The binder, a nanobody, covers a mostly helical surface of a DUF86 domain-containing protein from Actinomycetota, where nonpolar side chains lie among charged and polar ones.

Target sequence: MRADTQLLDDVLAASAAIESHLTRGTLADGLVFDAVRVRLSEIGEAVKDIDPTLLANEPDIPWIDVARMRDHLAHRYFDTDHAIVSATVEYDLPPLIAAVQRLKTSGQN

Starting nanobody: QLQLVESGGGLVQAGGSMRLSCAASRNIDAYHVGWHRQAPGKQRELVAKIFLDDTDYADSVKGRFTISRDNTKNTVYLQMNSLKVEDTAVYYCAAGLGFRLGSYWGQGTQVTVSS

The predicted pose of the binder on its target:
């Protein structure tokens, strides 16, 4: 049985991998960029499977857009993908991580 | 710094149509762009948003409103058809990079639908 707790942990693990990739270089490096993009796509895929009623406890996170990440990061718009990845890592990932941590804690009750 | 300017609002009869424009001060290809509205005494609500090839609509406007963009003009449009009195509100354009829709806001344009 795949539990929401495991899916939340998968999001945190992918986030930690992003941080690790960024210790090795910057998003200007094509290998680092591609690795980070893969991890963001993994976050999106994990979020697709989480119970929406649990996610509704964190309404400030646009979970629908998070779930669409893989489709949004398909190589249709090279410069656009770089802007999306950079902004997501810089601005969106920290509040997403905090929200996921809160969901894990609430779920213990 | 991104600036957004709405235009196209005004007075319209119920059943009529109107198109709103949101002109951006620079390229917005990578931005989520959306229209919110706030009727008197109500909370601001998302009406429509566009990001890349994806559009999303509030249930109350599906089938009547269409969001679109012209990236050559850095402009997003809201075509509003079959207007109802309850569509009366101030309409705001909002934009953001990543997931942060609403990092930048226009000053709003009034739409008034009379019966």
């Amino acid at each position: 049985m795949r539990a929401d707790t495991q899916l939340l942990d998968d999001v945190l693990a992918a986030s930690a991998a992003i941080e690790s990739h960024l210790t090795r270089g910057t998003l200007a490096d094509g290998l680092v960029f591609d690795a980070v993009r893969v991890r963001l796509s993994e976050i999106g895929e994990a979020v697709k499977d989480i119970d929406p009623t649990l996610l509704a406890n964190e309404p400030d996170i646009p979970w629908i857009d998070v779930a669409r990440m893989r489709d949004h990061l398909a190589h249709r718009y090279f410069d656009t993908d770089h802007a999306i990845v950079s902004a997501t890592v810089e601005y969106d990932l920290p509040p997403l991580i905090a929200a996921v941590q809160r969901l894990k804690t609430s779920g213990q009750n | 710094q991104l600036q957004l300017v709405e235009s196209g609002g005004g007075l319209v009869q119920a059943g009529g149509s109107m198109r709103l424009s949101c002109a951006a001060s620079r390229n917005i290809d990578a931005y989520h762009v959306g229209w919110h509205r706030q009727a008197p005494g109500k909370q601001r609500e998302l009406v429509a948003k566009i990001f890349l090839d994806d559009t999303d609509y509030a249930d109350s406007v599906k089938g009547r409103f269409t969001i679109s963009r012209d990236n050559t003009k850095n402009t997003v449009y809201l075509q509003m058809n079959s207007l109802k009195v309850e569509d009366t509100a101030v309409y705001y354009c909002a934009a953001g990079l990543g997931f942060r829709l609403g990092s930048y806001w226009g000053q709003g344009t009034q739409v008034t639908v009379s019966s």

Numbering runs sequentially along each chain and follows no antibody scheme. The binder's CDR1 meets target Asp65 and Thr80, CDR2 reaches from target Asp65 and Arg68 to His72, Arg76 and Ile84, and CDR3 covers the area around target Val66, Met69, Tyr91 and Asp92. All structures, and every verdict on whether binding rises, falls or holds, are computed rather than measured. Each candidate makes replacements in the best binder so far, called the parent, and is compared with it.

## Candidate 1: Asp29Glu

Asp29 in CDR1, which only grazes target Thr80, becomes glutamate. Predicted affinity is essentially unchanged, and the starting design remains the parent. The longer side chain brushes target Tyr77 and Thr80, probably too lightly to matter.

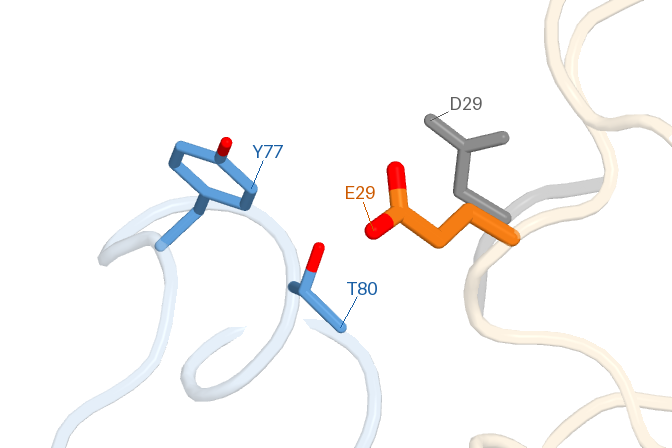
Asp29Glu near target Tyr77 and Thr80, with the old side chain gray, the new one orange and target residues blue. Each close-up shows one of several predicted models, with close polar atoms joined by dashes; the text goes by what most predictions agree on, which may be fewer bonds.

## Candidate 2: Leu52Val

Leu52 in CDR2 rests against target His72 and Ile84. With valine in its place, the binder is predicted to bind worse, so leucine stays. No reliable bound structure emerges. Valine is shorter and branches nearer the backbone, so it may fail to span the two target residues.

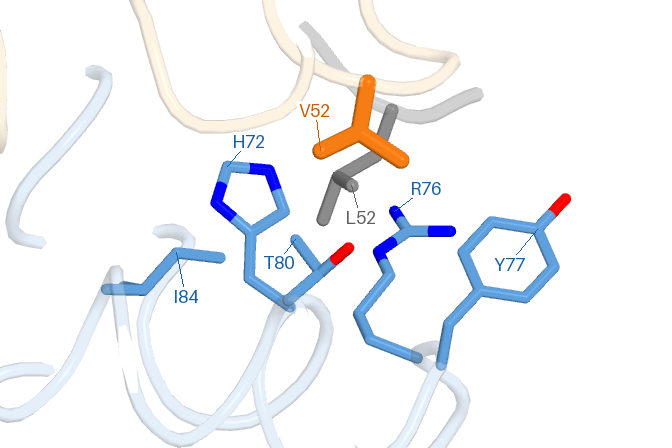
Leu52Val with target His72, Thr80 and Ile84.

## Candidate 3: His32Met and Leu97Glu

His32 in CDR1, which lies against target Asp65, becomes methionine, while Leu97 in CDR3, in faint contact with target Ala87, becomes glutamate. The pair is expected to enhance affinity, and both enter the parent.

Met32 keeps the contact with target Asp65, and Glu97 skims target Ala87 and Tyr91. Flexible methionine may fit more comfortably than a ring, and glutamate may suit the solvated rim better than leucine. The contacts change too little to explain the gain, and neither replacement can be credited alone.

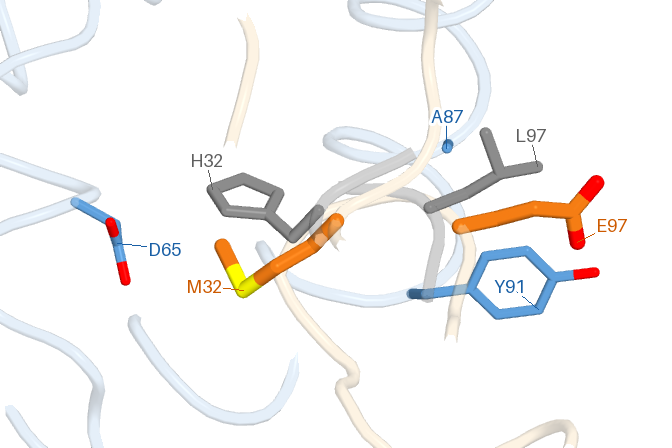
His32Met and Leu97Glu with target Asp65, Ala87 and Tyr91.

## Candidate 4: Asp29Tyr and Phe99Arg

Tyrosine replaces Asp29, at the edge of target Thr80, and arginine replaces Phe99 in CDR3. The phenylalanine sits among target Pro62, Asp65, Val66, Met69 and Asp92, with a backbone hydrogen bond to the last. This candidate is predicted to bind far worse and is dropped. Its position on the target is uncertain. A charge in the partly nonpolar site of Phe99 is a plausible cause, though Tyr29 may contribute.

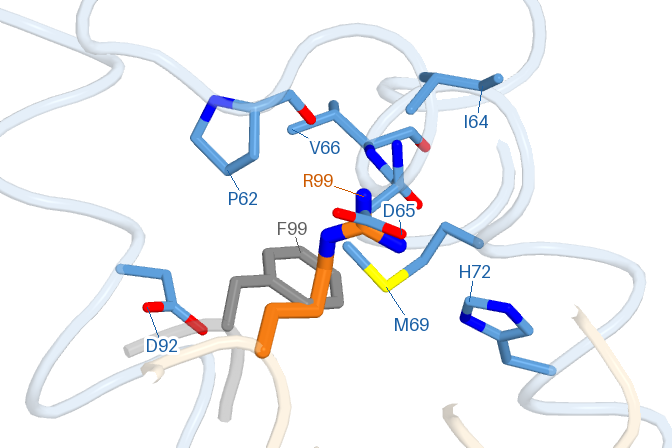
Phe99Arg, laid onto the parent's pose, among target Asp65, Val66, Met69 and Asp92.

## Candidate 5: Gly98His

Gly98 in CDR3, in marginal contact with target Ala87 and Asp92, becomes histidine. The replacement is expected to reduce affinity sharply, and glycine stays.

His98 presses against target Met69 and Ile84 and hydrogen-bonds to target Thr88 and Asp92, but binder Phe99 loses its backbone hydrogen bond to that aspartate. Making room for a side chain probably shifts the loop, at a cost the added contacts do not repay.

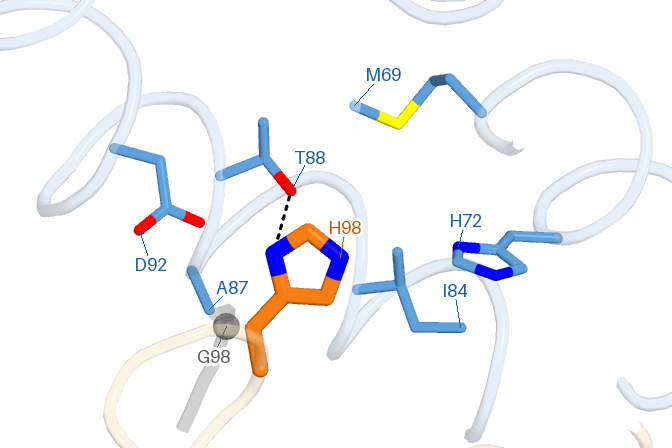
Gly98His with target Met69, Ile84, Thr88 and Asp92.

## Candidate 6: Lys49Ile and Arg100Gly

Lys49 in CDR2, which forms a salt bridge with target Asp65, becomes isoleucine. Arg100 in CDR3, which leans on target Tyr91, becomes glycine. The binder is predicted to bind much worse, and neither is kept. No dependable complex is obtained. Isoleucine cannot pair with a carboxylate and glycine has no side chain to offer the ring, so either loss could be responsible.

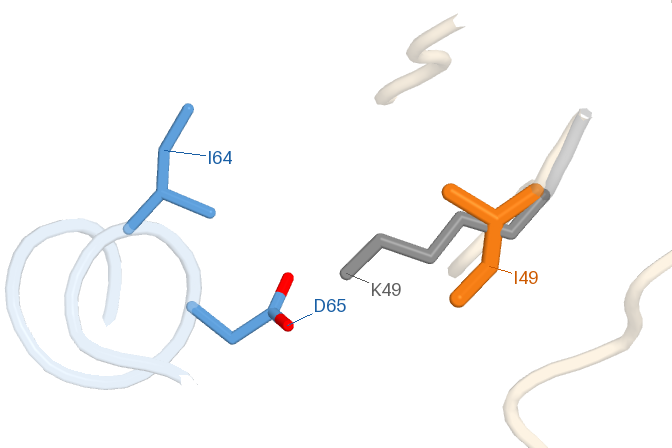
Lys49Ile, superimposed on the parent's pose, beside target Ile64 and Asp65.

## Candidate 7: Asp54Lys

Asp54 in CDR2 touches target Arg68 and hydrogen-bonds to target His72. Reversing its charge with lysine is expected to enhance affinity, and this candidate becomes the parent.

Lys54 still lies along target Arg68 and trades the hydrogen bond for a salt bridge with target Asp71. Binder Phe99 also gains contact with target His72. Lysine's reach and positive tip probably suit a position near the target's Asp71 better than a short acid does.

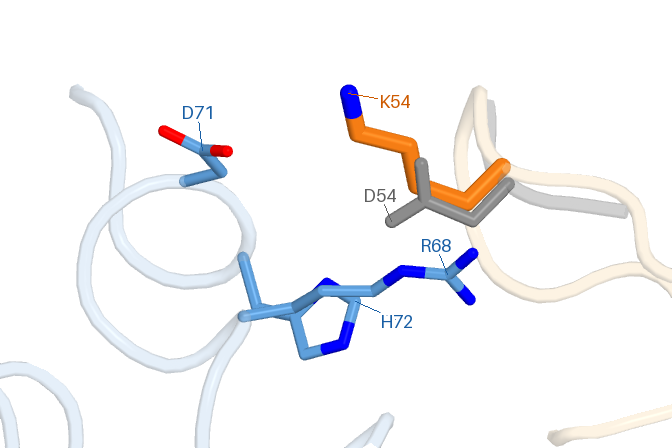
Asp54Lys with target Arg68, Asp71 and His72.

## Candidate 8: Phe99Leu

Phe99, now touching target Pro62, Asp65, Val66, Met69, His72 and Asp92, becomes leucine. The candidate is predicted to bind better, and Leu99 is carried forward.

Leucine gives up target Pro62 and His72 but retains the other contacts, including the backbone hydrogen bond to target Asp92. A smaller nonpolar side chain may settle against target Val66 and Met69 with less strain, which suggests that fit matters more here than breadth of contact.

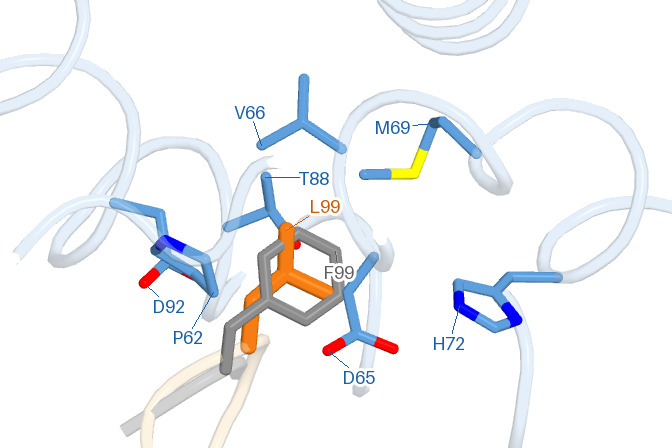
Phe99Leu among target Pro62, Asp65, Val66, Met69, His72 and Asp92.

## Candidate 9: Leu52Ala

Alanine replaces Leu52, which spans target His72 and Ile84. This is expected to reduce affinity greatly, so the parent stands. Ala52 scarcely reaches target His72 and loses Ile84. Binder Lys54 moves from target Arg68 to Asp71, and binder Arg100 leaves target Tyr91. These wider changes suggest that leucine helps seat the whole nanobody.

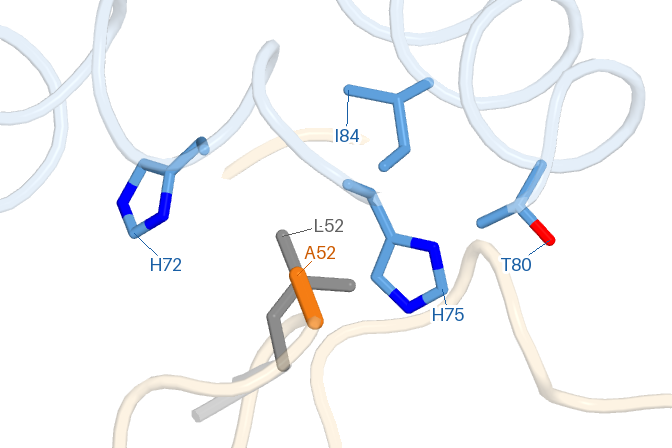
Leu52Ala with target His72, His75, Thr80 and Ile84.

## Candidate 10: Leu52Tyr

The same leucine, against target His72 and Ile84, becomes tyrosine. Predicted to bind far worse, the candidate is set aside. It cannot be placed on the target with confidence. The rigid ring and its hydroxyl may be too bulky or polar for the space leucine fills.

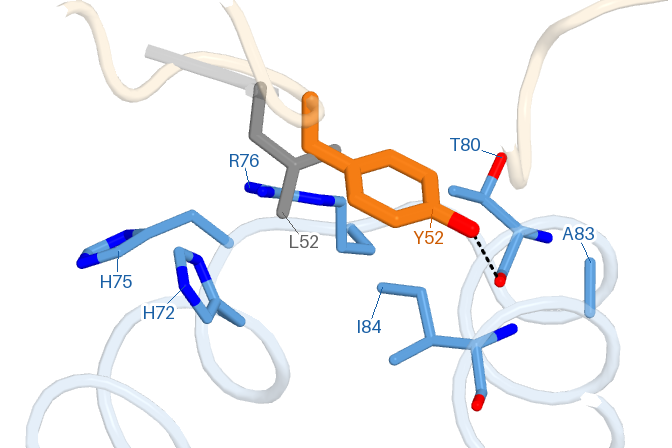
Leu52Tyr with target His72, Arg76, Thr80 and Ile84.

## Candidate 11: Lys54Ile

Isoleucine replaces Lys54, which in the current parent rests on target Arg68 but no longer shows the salt bridge to Asp71. The replacement is expected to reduce affinity substantially and is discarded. There is no trustworthy pose to inspect. A short, branched side chain may lack the reach and charge this polar patch favors.

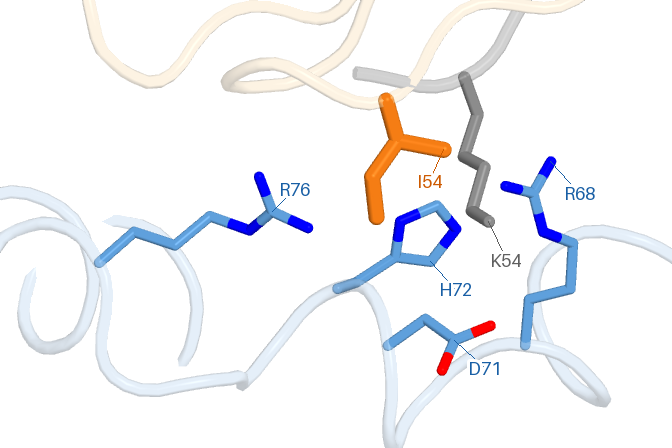
Lys54Ile with target Arg68, Asp71, His72 and Arg76.

## Candidate 12: Leu52Asp and Arg100Tyr

Aspartate replaces Leu52 beside target His72 and Ile84, and tyrosine replaces Arg100 beside target Tyr91. The resulting binder is predicted to bind much worse and is not retained. Its contacts are unresolved. A carboxylate facing target Ile84 is a likely burden, given the other results at binder position 52, but the effect of Tyr100 cannot be separated.

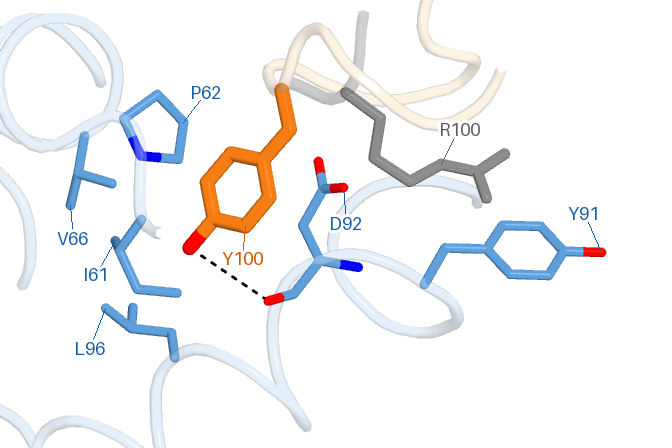
Arg100Tyr with target Pro62, Val66, Tyr91 and Asp92.

## Candidate 13: Leu99His

Leu99, nestled among target Asp65, Val66, Met69 and Asp92, becomes histidine. The change is expected to reduce affinity steeply, and leucine remains. No convincing bound arrangement is found. The polar ring is probably a poor partner for the target's valine and methionine, since the larger phenylalanine ring is accommodated.

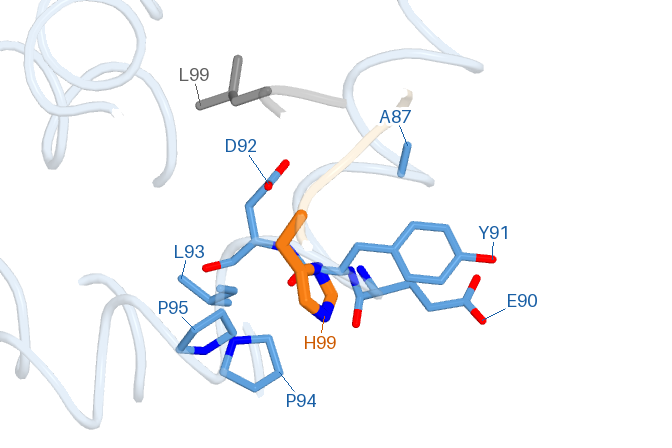
Leu99His, laid onto the parent's pose, with target Ala87, Tyr91 and Asp92.

## Candidate 14: Leu99Arg

Arginine takes the place of Leu99 at the same site around target Val66 and Met69. The candidate is predicted to bind far worse, leaving the parent unchanged. Although its pose is uncertain, arginine is now the only replacement, which strengthens the inference from candidate 4: this position favors a nonpolar side chain despite the nearby target aspartates.

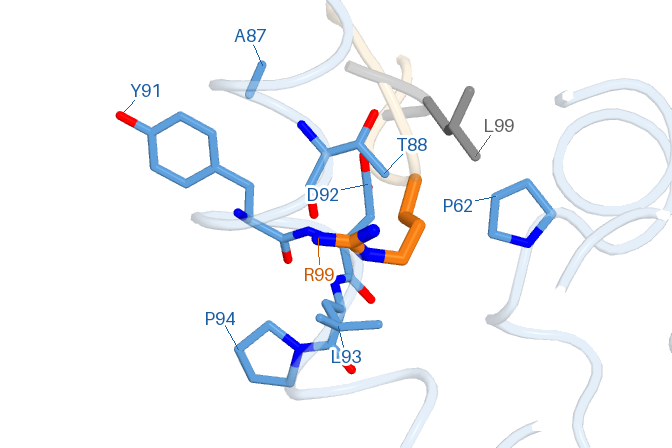
Leu99Arg, overlaid on the parent's pose, with target Pro62, Thr88, Tyr91 and Asp92.

## Candidate 15: Leu101Arg

Leu101 in CDR3 has no persistent contact with the target. Replacing it with arginine is expected to reduce affinity markedly, so leucine is kept. No reliable complex results, and the contacts do not explain the loss. Leucine may support the loop's shape from within the nanobody.

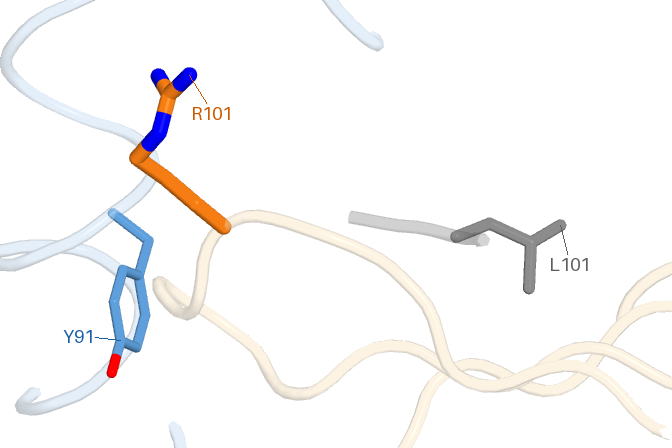
Leu101Arg, placed on the parent's pose, with target Tyr91.

## Candidate 16: Asp56Leu and Arg100Ala

Asp56 in CDR2, salt-bridged to target Arg68 but close to the like-charged target Asp65, becomes leucine. Arg100, against target Tyr91, becomes alanine. The binder is predicted to bind much worse, and both replacements are dropped. Its placement is unclear. Any relief of repulsion seems outweighed by losing the salt bridge, the tyrosine contact or both.

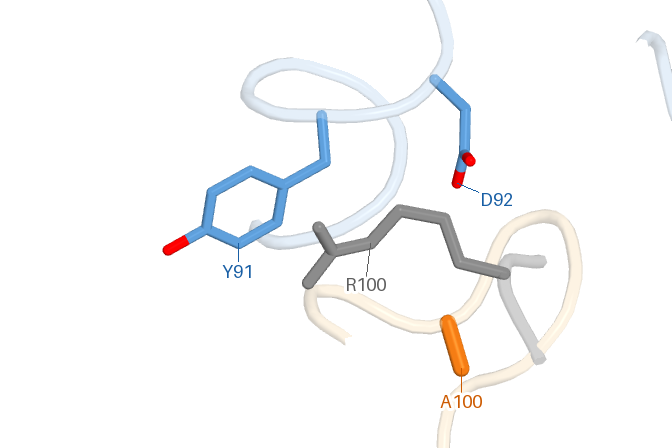
Arg100Ala, superimposed on the parent's pose, with target Tyr91 and Asp92.

## Candidate 17: Lys49Asn

Asparagine replaces Lys49, the salt-bridge partner of target Asp65. This is expected to reduce affinity strongly, and lysine stays. No dependable pose is available, but short, neutral asparagine cannot preserve the charge pair. That likely explains the loss and is consistent with candidate 6.

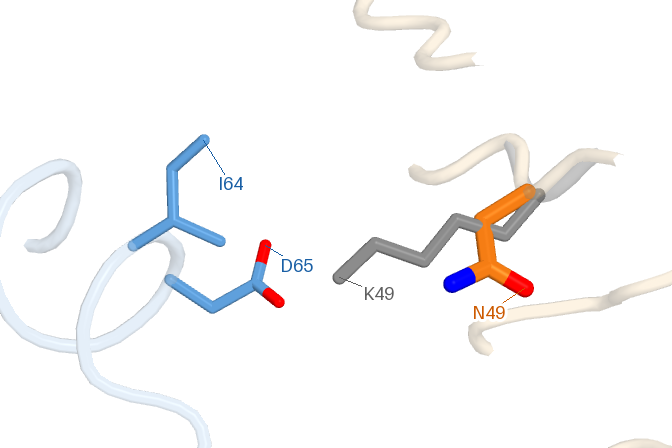
Lys49Asn, laid onto the parent's pose, beside target Ile64 and Asp65.

## The final design

The best design is candidate 8, carrying His32Met, Asp54Lys, Leu97Glu and Phe99Leu. It is predicted to bind far better than the starting nanobody, with moderate confidence in the modelled interface.

Final sequence: QLQLVESGGGLVQAGGSMRLSCAASRNIDAYMVGWHRQAPGKQRELVAKIFLDKTDYADSVKGRFTISRDNTKNTVYLQMNSLKVEDTAVYYCAAGEGLRLGSYWGQGTQVTVSS

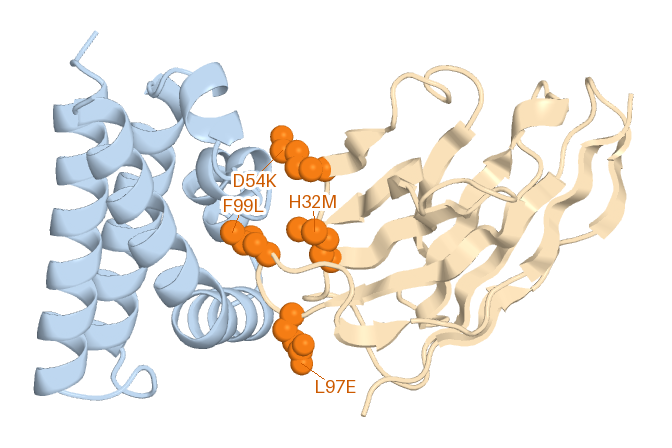
The final complex, with the target pale blue, the binder pale orange and side chains that differ from the start as orange spheres.

## What this target wants

The predictions favor medium-sized nonpolar side chains at the main contact sites. Binder Leu99 fits against target Val66 and Met69, with a backbone hydrogen bond to target Asp92. Phenylalanine serves less well there, and histidine and arginine fare far worse. Binder Leu52, alongside Phe51, covers target His72 and Ile84, where leucine is preferred to valine, alanine and tyrosine.

Around these sites, the predictions favor keeping charged residues: binder Lys49 paired with target Asp65, and a long, positive Lys54 near target Arg68 and Asp71, although its salt bridge does not persist. Binder Asp56 against target Arg68 and binder Arg100 against target Tyr91 also look worth keeping, though neither is tested alone. Likewise, the binder's Met32 and Glu97 are supported only as a pair, while its peripheral position 29 accepts either acid.

The changes to avoid in the binder, by these predictions, are polar or charged side chains at 99, shrinking or enlarging Leu52, and neutralizing Lys49 or Lys54. Gly98 and Leu101 are also best preserved: they touch the target little, but may give CDR3 the shape it needs to sit on this surface.